Mutating a nanobody against the transcriptional regulator TrmB

The site on TrmB, a sugar-specific transcriptional regulator from Haloferacales, mixes nonpolar helical surface with charged side chains and exposed loop backbone. A binder has to cover the former without leaving polar groups buried and unpaired. All structures and effects on binding described here come from computation, not experiment.

Target: MQQTVPTIEVPGELNSPAAKLVYLYLTTHDGASITDLQDGLEMKKISLYSILGTLSKRGFVRQDEERYHIAN

Starting nanobody: QVQLQESGGGSVQPGGSLTLSCAASGYTARIVLSGWFRQAPGKENEGVAAIVAKDGSSTYADSVKGRFTISRDNAKDTVYLRMNSLKPEDTAIYYCASWRRDAEDDEFHEYWGQGTQVTVSS

Here is the predicted structure of the unmutated complex.
């Protein structure tokens, strides 16, 4: 039986642990490039682009040239 | 598989201090981020603080900035939350959580402790 666990108040649309992690990482690192994220999280670029695309479309991150930031 | 064990909770008066510990055991080598979360009676869970294991970069909820400090001891696989200037509003069950990368793919698992009670009241 799987216990209900508390969730961080990250926007509720973020269901996957990987998406939550990318979002949380950006809350601690503003101005990260895809290479920075790949190095910090040890994720493949294709996965990162997919997650960042979703986060950007939903308004949670923004892209300034090659760098990603938490949107405000 | 990772097991997280919180400790250090208890009752204090307003203005007091507590330090929570979250000891991780099991397959801890690929934990990439850890955090503290809390749930007060009648309220939703809220994130309190998070720290990146690799470089120690951290973030805090606005409600605790300047009062709480998150830190990590990599040698002990333990995350701490030092809580100063405690207020009644800080009363909650505090949970630690960690995100661990699985070996082969870009899949991650969230692991959660059982929680420790912090009560701030006169």
């Amino acid at each position: 039986m799987q216990q209900t666990v508390p969730t961080i108040e990250v926007p509720g649309e973020l269901n996957s642990p990987a998406a939550k992690l990318v979002y949380l990482y950006l809350t601690t690192h503003d101005g990260a490039s895809i290479t920075d994220l790949q190095d910090g999280l040890e994720m493949k670029k294709i996965s990162l682009y997919s997650i960042l695309g979703t986060l950007s479309k939903r308004g949670f991150v923004r892209q300034d040239e090659e760098r990603y930031h938490i949107a405000n | 598989q990772v097991q997280l064990q919180e400790s250090g909770g208890g009752s204090v008066q307003p203005g007091g201090s507590l330090t929570l510990s979250c000891a991780a055991s099991g397959y801890t080598a690929r934990i990439v981020l850890s955090g503290w979360f809390r749930q007060a009676p009648g309220k939703e869970n809220e994130g309190v603080a998070a720290i990146v294991a690799k470089d120690g970069s951290s973030t805090y909820a606005d409600s605790v900035k300047g009062r709480f400090t998150i830190s990590r001891d990599n040698a002990k696989d333990t995350v701490y939350l030092r809580m100063n200037s405690l207020k009644p509003e800080d009363t909650a069950i505090y949970y630690c959580a960690s995100w661990r990368r699985d070996a082969e793919d870009d899949e991650f698992h969230e692991y959660w402790g059982q929680g420790t009670q912090v009560t701030v009241s006169s």

Numbering is sequential along each chain, not by an antibody scheme. Mutations are always in the binder, whose three binding loops are CDR1, CDR2 and CDR3.

Round 1 changes histidine 109 to tyrosine in CDR3, where the histidine only grazes target Pro17. The mutation is expected to enhance affinity and enters the current lead. Tyr109 is equally peripheral, but binder Trp99 and Glu110 now rest against target Lys20, so the benefit may be indirect.

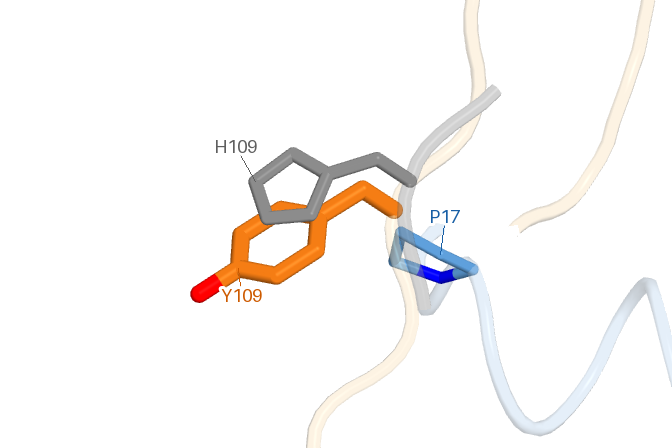
Histidine 109 to tyrosine near target Pro17, with the old side chain gray, the new one orange and target residues blue. The close-ups each come from a single predicted structure, whose polar contacts are dashed; the discussion ignores those that don't recur across predictions.

Round 2 combines arginine 30 to methionine in CDR1 with phenylalanine 108 to asparagine in CDR3. The arginine brushes target Glu42, and the ring covers Ala18, Leu21 and Met43. The predicted effect is negative. Met30 makes no lasting contact, and Asn108 reaches only target Pro17 and Ala18. A small amide probably covers this nonpolar patch poorly.

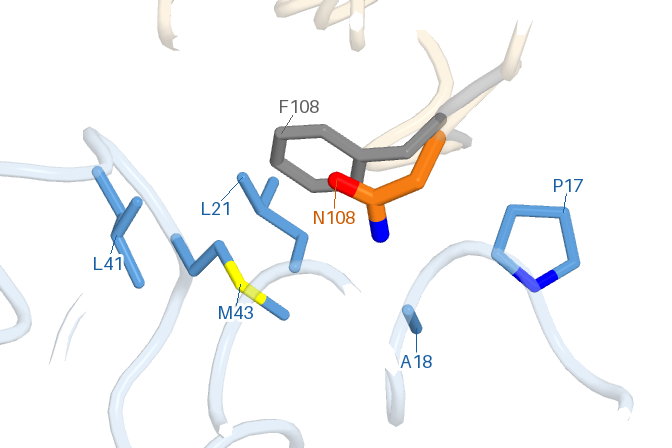
Phenylalanine 108 to asparagine among target Pro17, Ala18, Leu21 and Met43.

Round 3 makes serine 57 to alanine and threonine 59 to serine in CDR2, plus phenylalanine 108 to tyrosine. Ser57 hydrogen-bonds to target His29, Thr59 meets Ile8, Thr27 and Thr28, and Phe108 covers its nonpolar patch. The predicted effect is positive, and all three are kept. Ala57 gives up its bond, while Ser59 hydrogen-bonds to target Thr27. Tyr108 retains the ring contacts and adds hydrogen bonds to the backbone of target Leu41 and Glu42, a plausible but unisolated source of the gain.

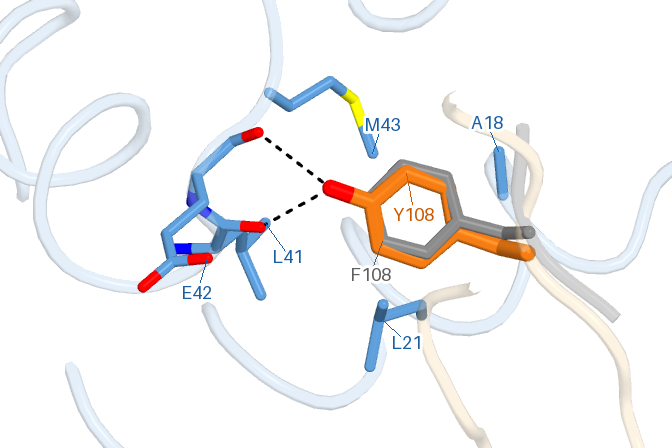
Phenylalanine 108 to tyrosine beside target Ala18, Leu21 and Leu41 to Met43.

Round 4 changes aspartate 105 to threonine and aspartate 106 to glutamine in CDR3. Only Asp106 engages the target, through a salt bridge to Lys44. The pair is expected to enhance affinity and joins the current lead. Thr105 stays clear, Gln106 merely skims Lys44, and binder framework Phe37 gains contact with target Val10. These contacts do not readily explain the improvement.

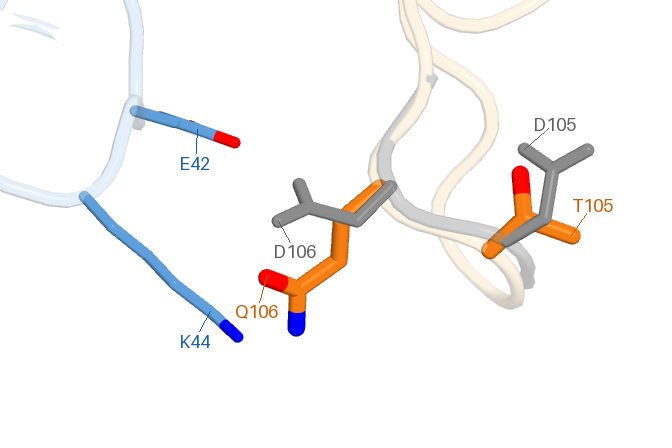
Aspartate 105 to threonine and aspartate 106 to glutamine near target Glu42 and Lys44.

Round 5 tests serine 58 to isoleucine, serine 59 to glutamate and arginine 101 to glycine. Ser58 grazes target Thr28, Ser59 bonds to Thr27, and Arg101 in CDR3 holds Glu42 by both charge and backbone. Predicted affinity falls sharply. Ile58 remains marginal, Glu59 lacks the hydrogen bond, and Gly101 contacts nothing. Losing these polar anchors is the likely cost.

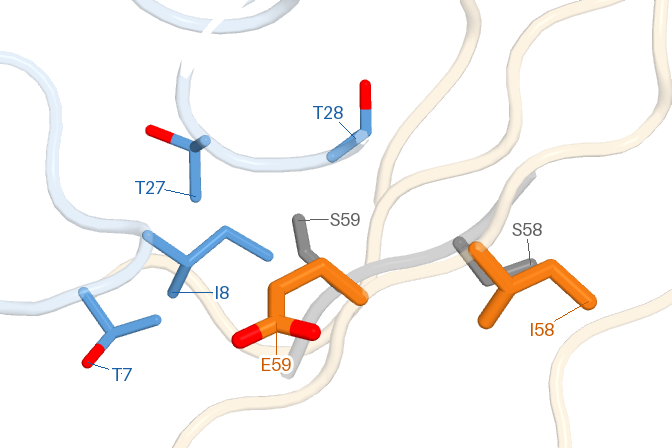
Serine 58 to isoleucine and serine 59 to glutamate near target Thr27 and Thr28.

Round 6 introduces valine 52 to serine, tyrosine 108 to methionine and tyrosine 109 to methionine. Val52 in CDR2 nestles against target Tyr25, Thr28 and His29, Tyr108 spans its patch and the adjoining backbone, and Tyr109 brushes Pro17. The predicted effect is strongly negative. The binder shifts, Ser52 and Met109 lose contact, and Met108 keeps only target Leu21. Weakening two separate patches probably unseats it.

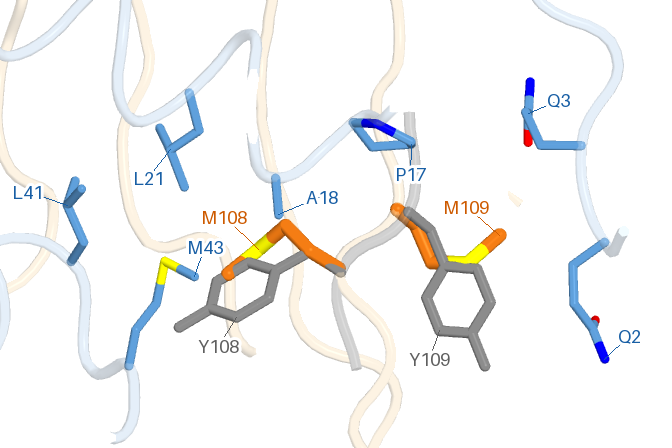
Tyrosines 108 and 109 to methionine near target Pro17, Ala18, Leu21 and Met43.

Round 7 changes alanine 53 to methionine at a CDR2 position that does not engage the target. Expected affinity is essentially unchanged, so the current lead stands. The longer side chain also finds no partner.

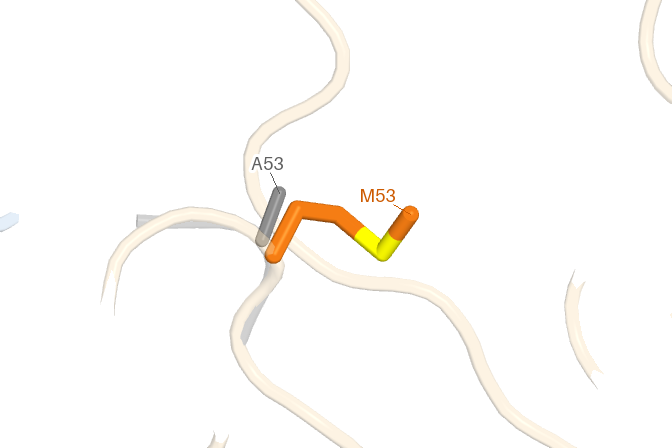
Alanine 53 to methionine, with no target residue close enough to draw.

Round 8 pairs alanine 53 to methionine with serine 34 to threonine in CDR1, another position out of contact. The predicted effect is neutral. Neither new residue reaches the target, and binder Phe37 leaves target Leu24 at no evident cost.

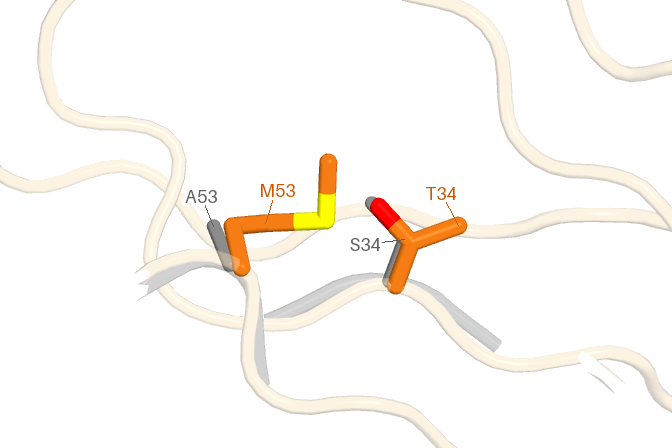
Serine 34 to threonine and alanine 53 to methionine, with no target residue close enough to draw.

Round 9 makes tyrosine 109 to isoleucine and glutamate 110 to histidine in CDR3. The tyrosine skims target Pro17, while the glutamate lies against Pro17 and Lys20, forming a salt bridge with the lysine. This is expected to reduce affinity. Ile109 stays peripheral and His110 retains only Pro17, which suggests that the lost charge pair matters.

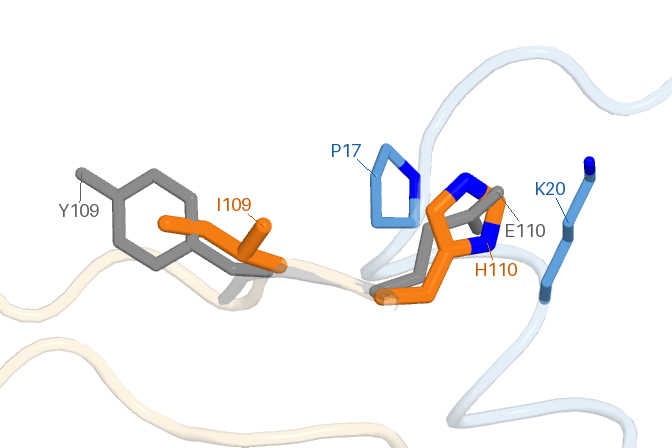
Tyrosine 109 to isoleucine and glutamate 110 to histidine beside target Pro17 and Lys20.

Round 10 tries glutamine 106 to tyrosine, at the edge of target Lys44, and tyrosine 108 to histidine, over Ala18, Leu21 and Met43. Little change in affinity is predicted, and neither is adopted. Tyr106 leans on Lys44, and His108 keeps Leu21, Met43 and the Leu41 backbone bond. Binder Lys54 replaces Arg30 in pairing with target Glu42. A polar ring may preserve much of the tyrosine's role, though the new contacts could mask a loss.

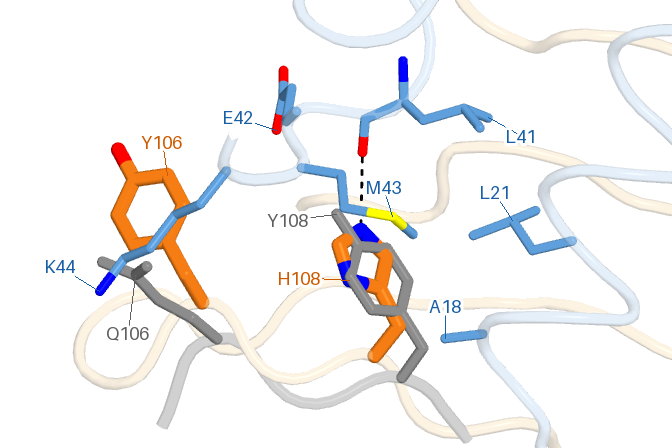
Glutamine 106 to tyrosine and tyrosine 108 to histidine near target Leu21, Leu41, Met43 and Lys44.

Round 11 combines serine 59 to threonine with arginine 101 to phenylalanine, replacing partners of target Thr27 and Glu42, respectively. The predicted effect is negative. Thr59 recovers its earlier contacts, including a bond to the Thr27 backbone, whereas Phe101 makes none. The missing arginine is therefore the likelier cause.

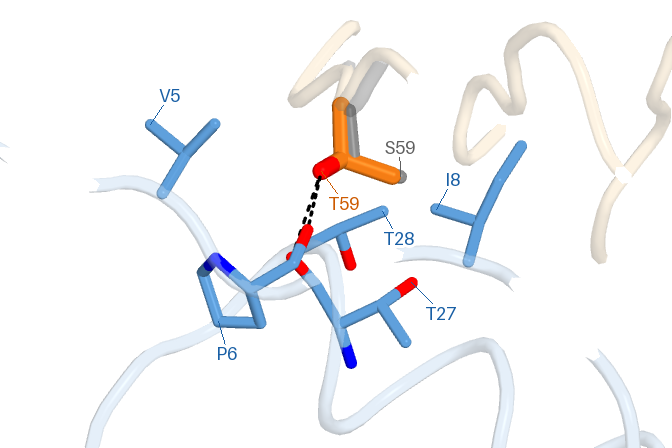
Serine 59 to threonine near target Ile8, Thr27 and Thr28.

Round 12 tests leucine 33 to methionine, lysine 54 to tyrosine and glutamate 110 to valine. Leu33 in CDR1 sits on target Leu21 and Leu24, Lys54 in CDR2 bonds to the Asp39 backbone, and Glu110 pairs with Lys20. Together they are expected to reduce affinity greatly. Met33 keeps both leucines and adds target Tyr25, but Tyr54 only rests on Gly40 and Val110 abandons Lys20. The added nonpolar contact apparently cannot replace the polar links.

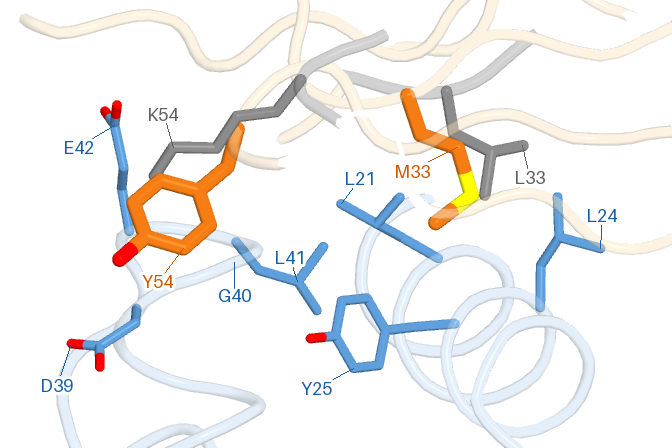
Leucine 33 to methionine and lysine 54 to tyrosine near target Leu21, Leu24, Tyr25, Asp39 and Gly40.

Round 13 introduces serine 59 to leucine, arginine 101 to tyrosine and tyrosine 108 to phenylalanine. The original residues hydrogen-bond to target Thr27, Glu42 and the Leu41–Glu42 backbone, respectively. A large drop in affinity is predicted. The binder cannot be placed reliably, so new contacts are unknown. Phe108 served in earlier leads, making the other mutations, or the combination, more suspect.

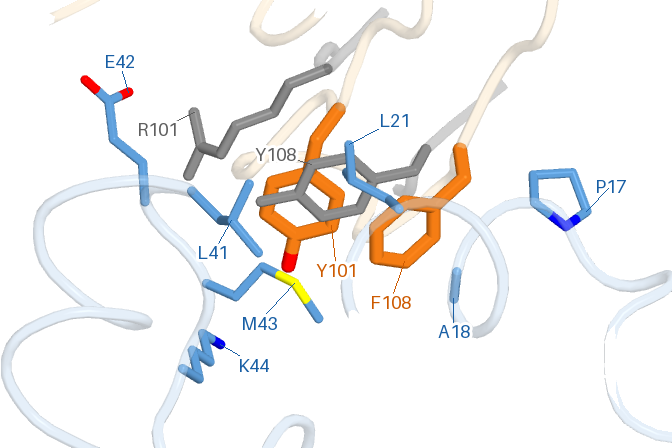
Arginine 101 to tyrosine and tyrosine 108 to phenylalanine near target Leu21, Leu41, Glu42 and Met43.

Round 14 examines serine 34 to threonine alone, away from the target surface. No appreciable effect is predicted. Thr34 remains out of contact, and binder Arg30 loses its salt bridge to target Glu42, suggesting that this bridge is dispensable.

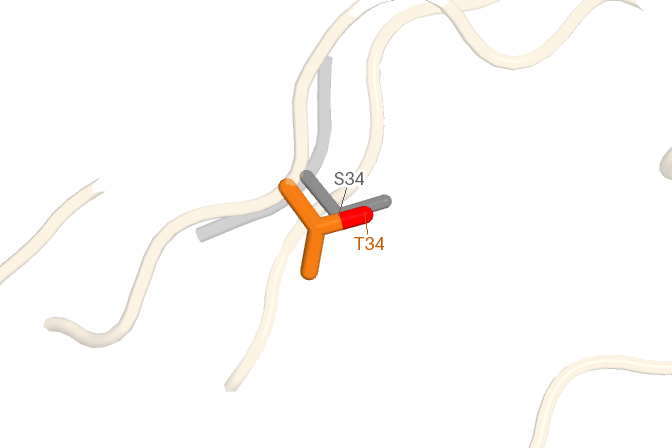
Serine 34 to threonine, with no target residue close enough to draw.

Round 15 makes leucine 33 to tyrosine, over target Leu21 and Leu24, and arginine 101 to leucine, at Glu42. The predicted effect is strongly negative, and the modelled binding position is uncertain. Leucine cannot pair with a carboxylate, and tyrosine may crowd the helix.

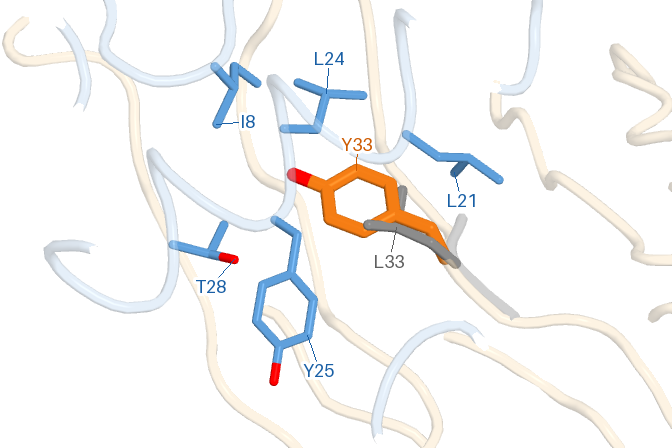
Leucine 33 to tyrosine near target Leu21, Leu24 and Tyr25.

Round 16 couples leucine 33 to tyrosine with tyrosine 108 to lysine, replacing residues that both touch target Leu21. Expected affinity is much reduced, again without a dependable model of the complex. Extra bulk at 33 or a charge on the nonpolar patch could be responsible.

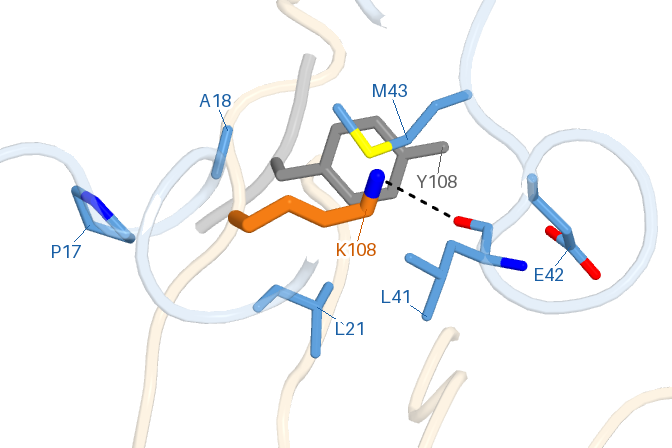
Tyrosine 108 to lysine near target Ala18, Leu21 and Met43.

Round 17 combines aspartate 55 to proline, tyrosine 109 to arginine and glutamate 110 to aspartate. Asp55 in CDR2 hydrogen-bonds to target His29, Tyr109 grazes Pro17, and Glu110 meets Pro17 and Lys20. The set is expected to reduce affinity markedly. Pro55 loses the bond, binder Val52 also leaves His29, and Arg109 stays peripheral. Asp110 keeps the salt bridge but not the close packing. Proline may distort CDR2, although the causes cannot be separated.

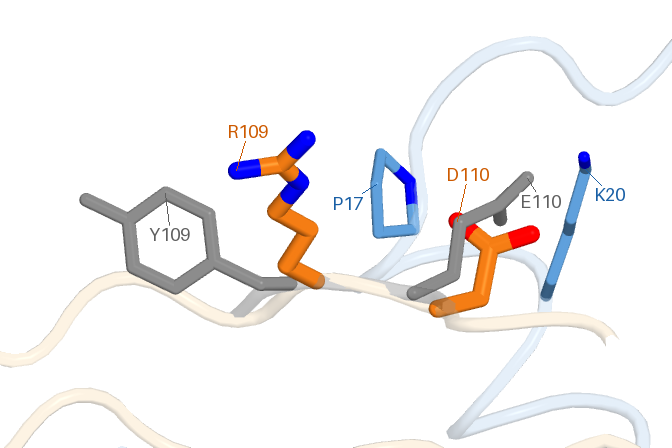
Tyrosine 109 to arginine and glutamate 110 to aspartate beside target Pro17 and Lys20.

The best design is the lead from round 4, carrying Ala57, Ser59, Thr105, Gln106, Tyr108 and Tyr109. Its interface is modelled with confidence, and its predicted affinity is far above that of the start.

Final nanobody: QVQLQESGGGSVQPGGSLTLSCAASGYTARIVLSGWFRQAPGKENEGVAAIVAKDGASSYADSVKGRFTISRDNAKDTVYLRMNSLKPEDTAIYYCASWRRDAETQEYYEYWGQGTQVTVSS

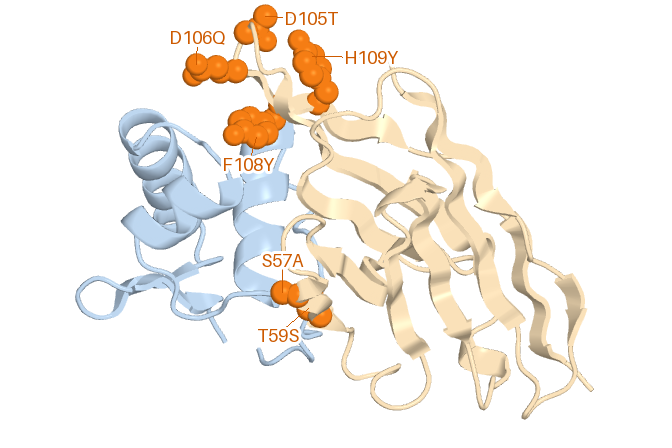
The final complex, with the target pale blue, the binder pale orange and side chains that differ from the start as orange spheres.

The predictions favor covering the target helix around Leu21 and Leu24 with binder Val32, Leu33 and Trp99, and the Tyr25–His29 stretch with Val52. Position 108 appears best served by a ring that also hydrogen-bonds to the target backbone near Leu41. Around this core, the favored designs keep Arg101 on target Glu42, Glu110 on Lys20, Lys54 on the Asp39 backbone, Asp55 on His29, and a small hydroxyl residue at 59 beside Thr27. Tyrosine is preferred to histidine at 109, while positions 34 and 53 tolerate the changes tried without benefit. The predictions disfavor replacing Arg101 or Glu110, removing the ring at 108, and placing tyrosine at 33, though each warning rests on combined mutations.